The starting design is a nanobody of 119 residues, modelled against a bacterial MPN domain-containing protein.

Target sequence: MNDAAAKLSITDWAKEDRPREKMLLKGVASLSNAELLAIILGSGSSKETAVALSQRILLSVDNDLNRLGKIEISKLIANFKGVGQAKAISIVACMELGKRRGNSGLAQRQQITCSLDIYKYFQPLMCDLPHEEFWILLLDRGNKIIDRVRISQGGVWETVVDSKIIFKEALLRLASGLVLCHNHPSGNLKPSEADDNVTNKIKEGAKCMDITVLDHIIVCEKTYYSYADEGKL

Starting nanobody: EVQLVESGGGLVQPGGSLRLSCAASGFTFSDYSMSWVRQAPGKGLEWVSYINKNGDRTNYADSVKGRFTISRDNSKNTLYLQMNSLRAEDTASYYCARGSPRYLRGAVWGQGTLVTVSS

Residues are numbered sequentially along each chain, not by an antibody scheme. In the binder's CDR1, Y32 rests on target C114 and L116. In CDR2, Y50 and R57 hydrogen-bond to the backbone of target D229 and E230. In CDR3, R102 lies against target A228 and L233, while Y103 sits among I112 through S115, I118 and L214 and hydrogen-bonds to D215. Every structure and binding outcome here comes from computation, with nothing measured in a lab.

Would the Y32P mutant improve on the starting design? Yes, a large improvement is predicted, and it becomes the parent sequence, on which further edits are made. Proline gives up target C114 but keeps L116. Binder F27 now also reaches L116, and D31 meets target Y224, hydrogen-bonding to it through its backbone. The compact, rigid proline may shape CDR1 so that its neighbours can settle onto the target.

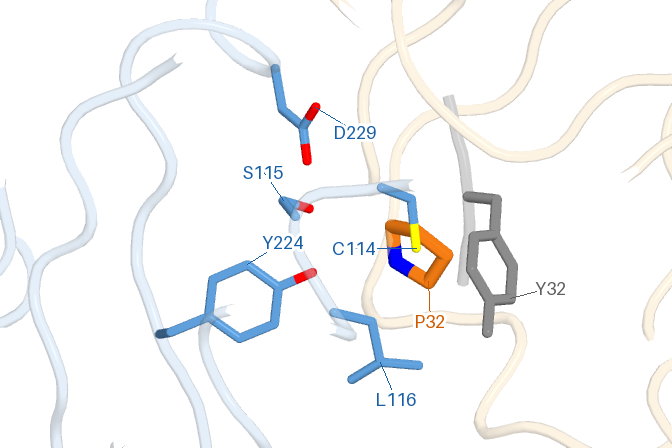
Y32P beside target C114, L116 and Y224, with the old side chain gray, the new one orange and target residues blue. Throughout, dashed lines are the polar contacts of just the one model drawn; the description keeps to bonds found in a majority of the models.

Do K53P and R102P together give better affinity than the parent sequence has? No, predicted affinity is poorer. In CDR2, K53 hydrogen-bonds to the backbone of target Y224, whereas proline only grazes D229 and E230. In CDR3, R102 by now bonds to the backbone of target V213 and L214, and proline loses both bonds. Proline has no hydrogen-bond donor, which could matter at either site.

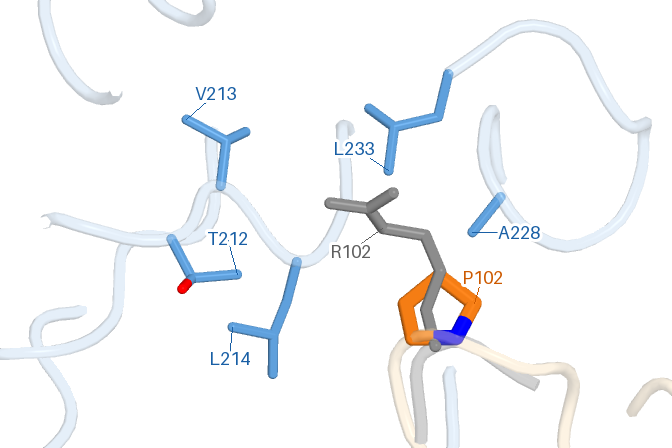
R102P near target V213, L214, A228 and L233.

Would D31E with Y103S compromise the binder's hold? Yes, severely, by the prediction. The mutant cannot be placed reliably on the target, so its contacts are unknown. Shrinking Y103 to serine removes a broadly engaged ring, a plausible cause, but the longer acid at binder position 31 may share the blame.

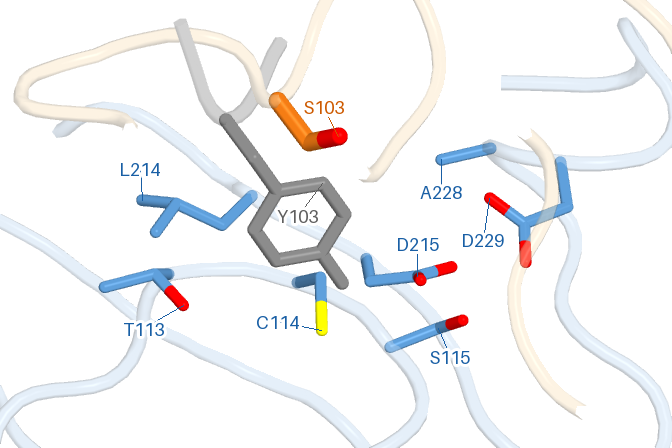
Y103S near target T113, C114, L214 and D215.

Would a mutant carrying F27I and P32L be an improvement? No, it is a large predicted setback. Leucine still touches target L116, but isoleucine at 27 makes no consistent contact, and binder D31 loses target Y224. CDR1 seems to sit less well, though the two edits cannot be separated here.

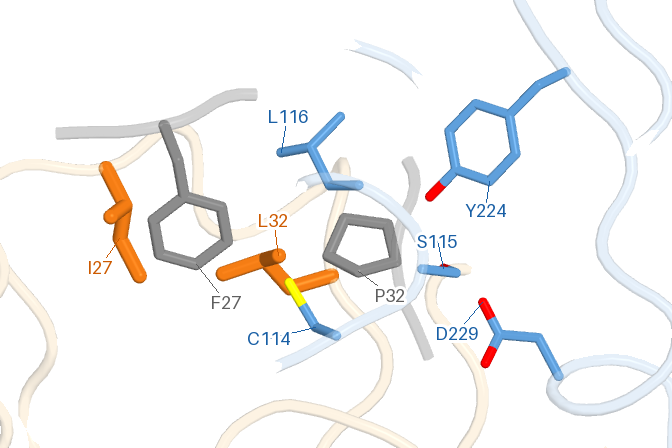
F27I and P32L near target C114, L116 and Y224.

Do Y50I and R57N raise affinity? No, predicted affinity is about equal, and the parent sequence stays. Isoleucine loses the tyrosine's bond to target D229, while asparagine keeps the backbone bond to E230 and adds another to that residue. Elsewhere, binder S100 gains target A228 and R98 loses a salt bridge to D117. Gains and losses may cancel.

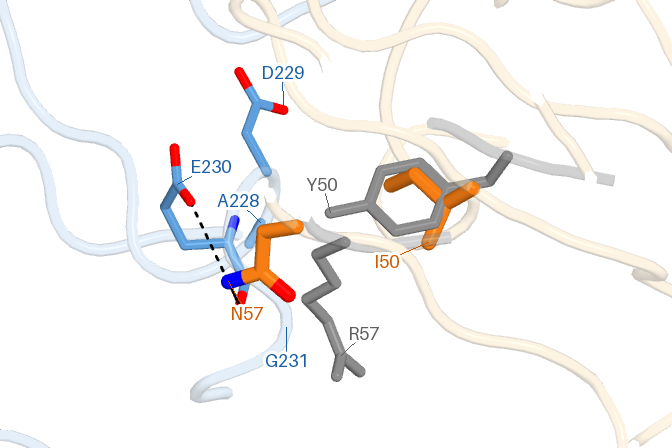
Y50I and R57N near target A228, D229 and E230.

Would D31F weaken the hold? Unlikely; the modelled hold tightens, and this mutant becomes the parent sequence. Phenylalanine keeps the aspartate's contacts with target L116 and Y224, including the backbone hydrogen bond, and extends to Y119 and T223. Binder K53 also gains a bond to T223. An aromatic ring probably suits this largely nonpolar patch of helix and strand better than a charged group.

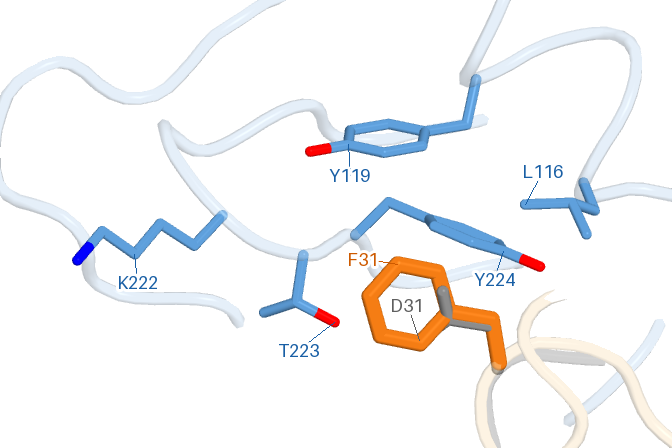
D31F among target L116, Y119, T223 and Y224.

Would P32L alone improve on the parent sequence? No, the prediction is a large setback. Leucine touches both target C114 and L116, as the original tyrosine did, but binder F27 loses L116, and F31 loses Y119 and T223. Both bulkier residues fare worse than proline, suggesting that this position matters more for the loop's shape than for its own contacts.

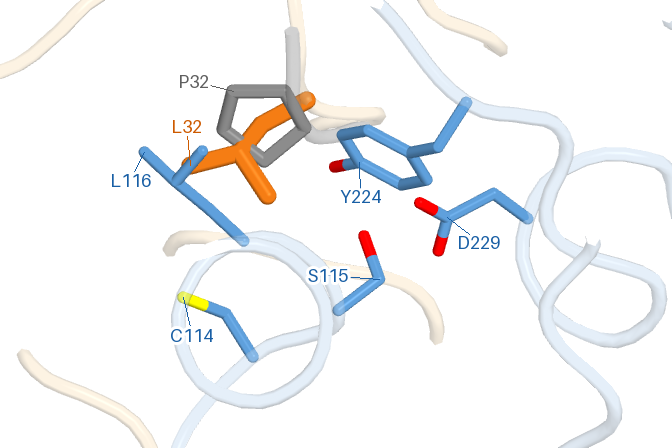
P32L beside target C114, L116 and Y224.

Does Y103R give better affinity? No, computed affinity is much poorer. Arginine leaves the tyrosine's site around target C114, L214 and D215 and bonds to the backbone of L233 instead. Binder L104 moves against T113, C114 and L214, apparently a poor substitute for the ring. A positive charge might seem a natural partner for D215, but no such pair forms.

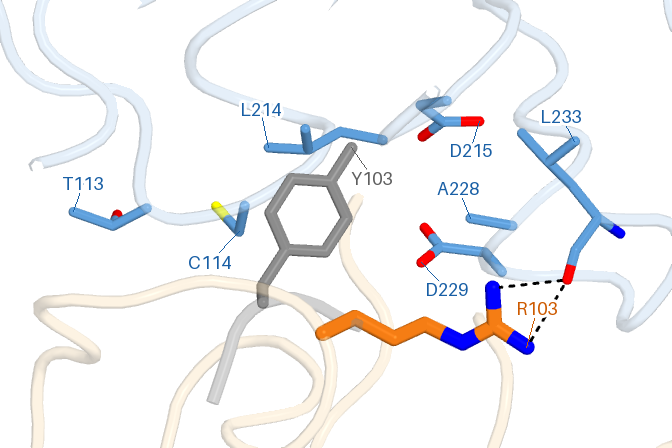
Y103R with target C114, L214, D215 and L233.

Would S33D with N52M loosen the binder's grip? Yes, a severe loss is expected, and no dependable binding position emerges. In the parent sequence, S33 in CDR1 hydrogen-bonds to target D229, and N52 in CDR2 to E230. Aspartate would face a like charge, and methionine cannot replace the amide's bond. Either could spoil recognition of this acidic helix.

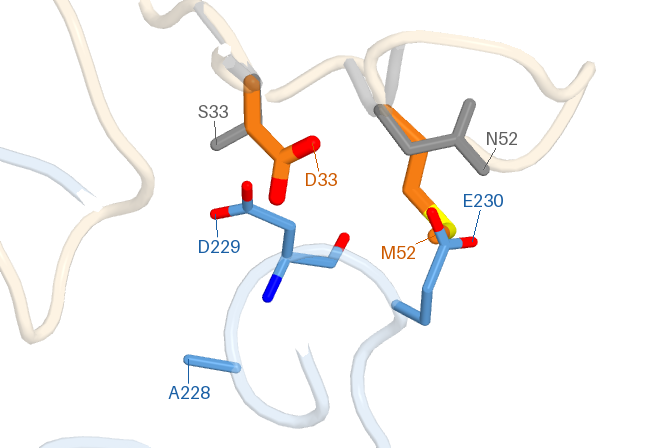
S33D and N52M, laid onto the earlier design's pose, near target D229 and E230.

Would switching to the G99H mutant be a step forward? No, it is predicted to be a large step back. This CDR3 glycine only brushes target C114. Histidine makes fuller contact, but neighbouring binder R98 loses its hydrogen bond to target T113. The loop may need glycine's small size or backbone freedom here.

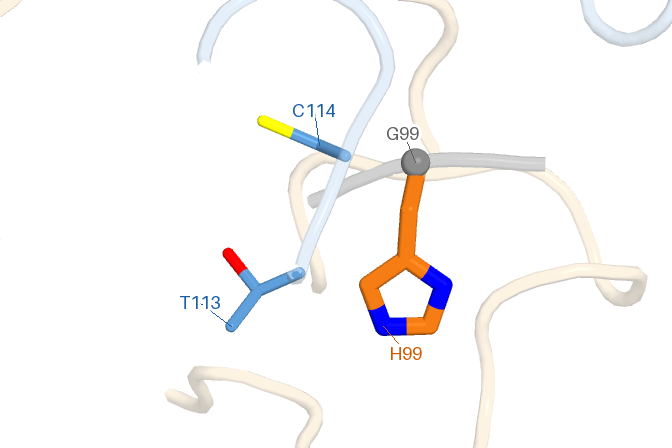
G99H beside target T113 and C114.

Does R57K bring higher affinity? No, the prediction is about level, so the edit is not kept. Lysine stays against target E230 but loses the backbone hydrogen bond and the contact with G231. Those interactions seem to contribute little.

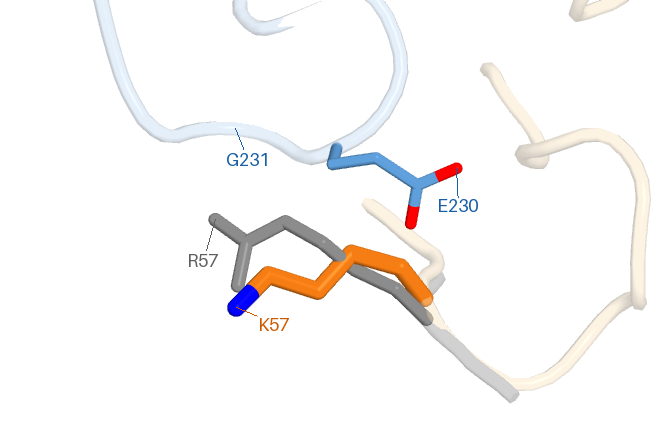
R57K beside target E230 and G231.

Would F27I with Y103I compromise the hold? Yes, badly, in a prediction that finds no trustworthy placement for the mutant. The edits remove aromatic rings from separate patches, F27 from target L116 and Y103 from the site around L214 and D215. This mutant alone cannot tell us which loss matters more.

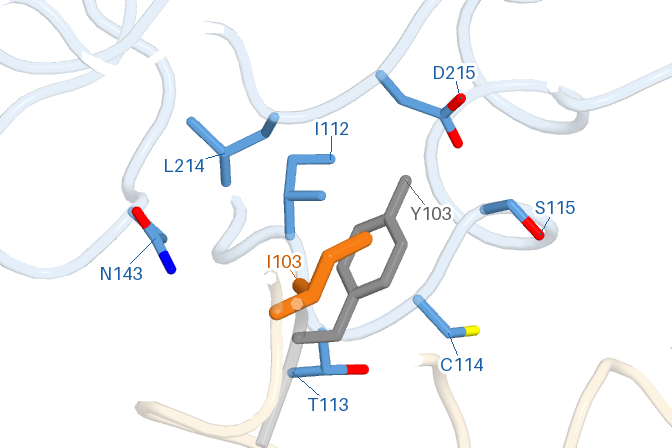
Y103I near target I112, C114, L214 and D215.

Would Y103I by itself be an improvement? No, it is a predicted setback. Isoleucine retains target I112, T113, C114 and L214 but loses S115, I118 and the bond to D215. A nonpolar side chain apparently does only part of the tyrosine's job. The loss is milder than when F27I is included, which suggests that binder F27 contributes too.

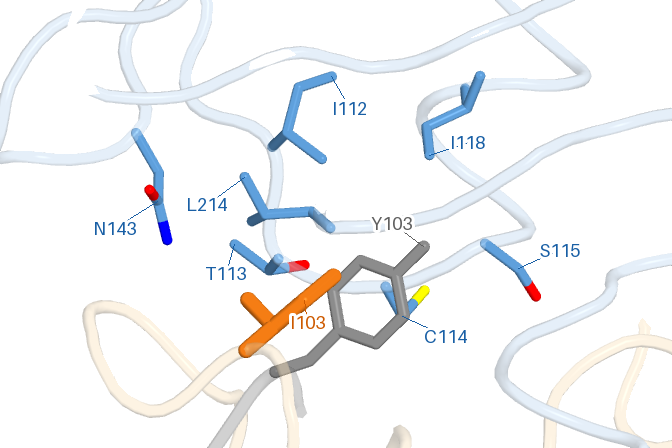
Y103I among target I112, T113, C114, I118 and L214.

Does R57N alone increase affinity? No, computed affinity is about equal, and the parent sequence is retained. Asparagine keeps the bond to the backbone of target E230 but gives up the arginine's wider contact with E230 and G231. Together with the lysine result, this suggests a tolerant position that does not need a positive charge.

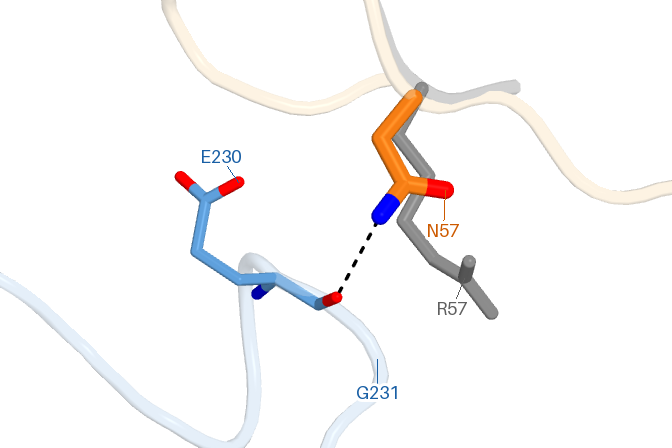
R57N beside target E230 and G231.

Would G99W undermine the hold? Yes, the modelled hold is far weaker. Where glycine lies just within reach of target C114, tryptophan finds no stable contact, and binder R102 loses its bond to the backbone of L214. As with histidine, a large ring here probably disturbs the rest of CDR3.

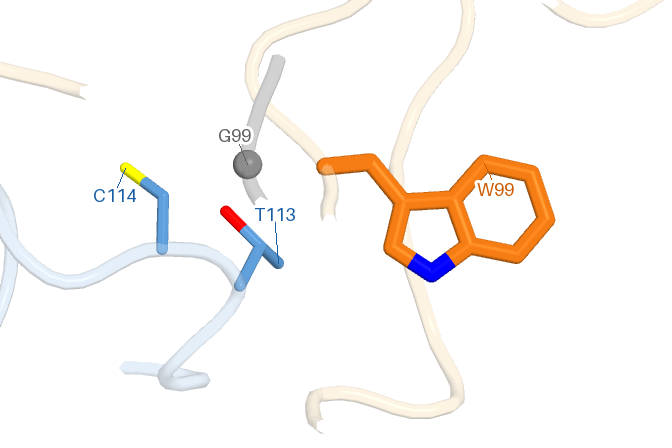
G99W near target T113 and C114.

Would K53R with G106A improve on the parent sequence? Yes, an improvement is predicted, and both edits are kept. Arginine preserves the lysine's hydrogen bonds to target T223 and the backbone of Y224. In CDR3, alanine turns the glycine's glancing approach to target Q111 into a proper contact, and binder V108 regains T113, which it lost with D31F. The added methyl may help seat the loop, but neither edit is tested alone.

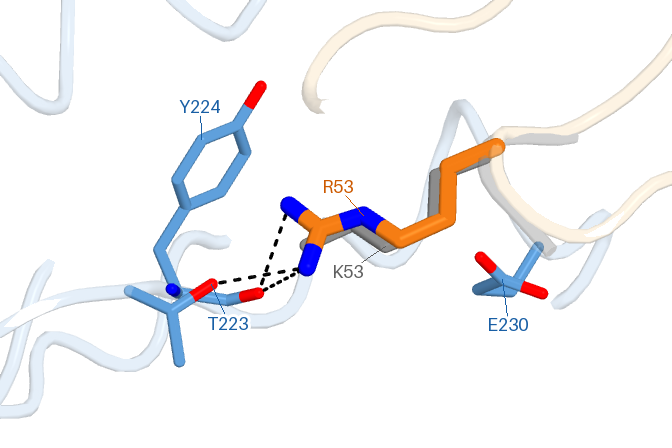
K53R beside target T223, Y224 and E230.

This mutant is the best design overall. It carries D31F, Y32P, K53R and G106A, has a confidently modelled interface, and is predicted to bind far better than the start.

Final nanobody: EVQLVESGGGLVQPGGSLRLSCAASGFTFSFPSMSWVRQAPGKGLEWVSYINRNGDRTNYADSVKGRFTISRDNSKNTLYLQMNSLRAEDTASYYCARGSPRYLRAAVWGQGTLVTVSS

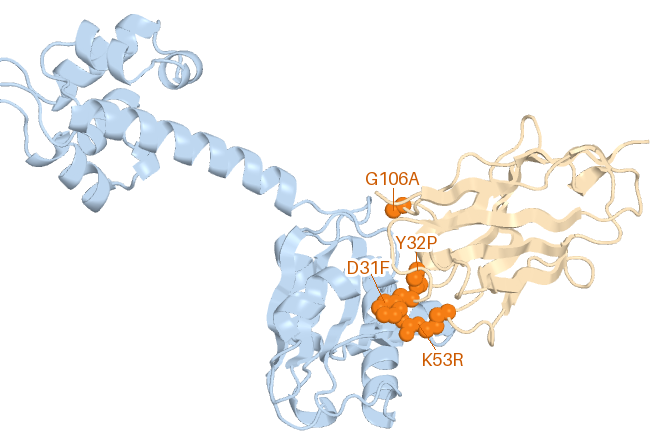
The whole final complex, with the target pale blue, the binder pale orange and the side chains that differ from the start as orange spheres.

Against this target, the predictions favor aromatic side chains at binder position 31, covering target L116 and Y224, and probably at 27, with proline at 32 beside them. They favor tyrosine at 103, whose ring fills the site around target C114 and L214 while its hydroxyl is suited to bonding with D215. They also favor glycine at 99, next to R98 and its links to target T113 and D117.

With less certainty, since these positions change only in pairs, they favor small neutral hydrogen-bonding residues at binder 33 and 52 facing target D229 and E230, long donors at 53 and 102 reaching the target backbone, and alanine at 106. Position 57 accepts arginine, lysine or asparagine. The changes to avoid are a bulky residue at 32 or 99 and loss of the tyrosine at 103, along with the paired prolines at 53 and 102 and the pairing of aspartate at 33 with methionine at 52.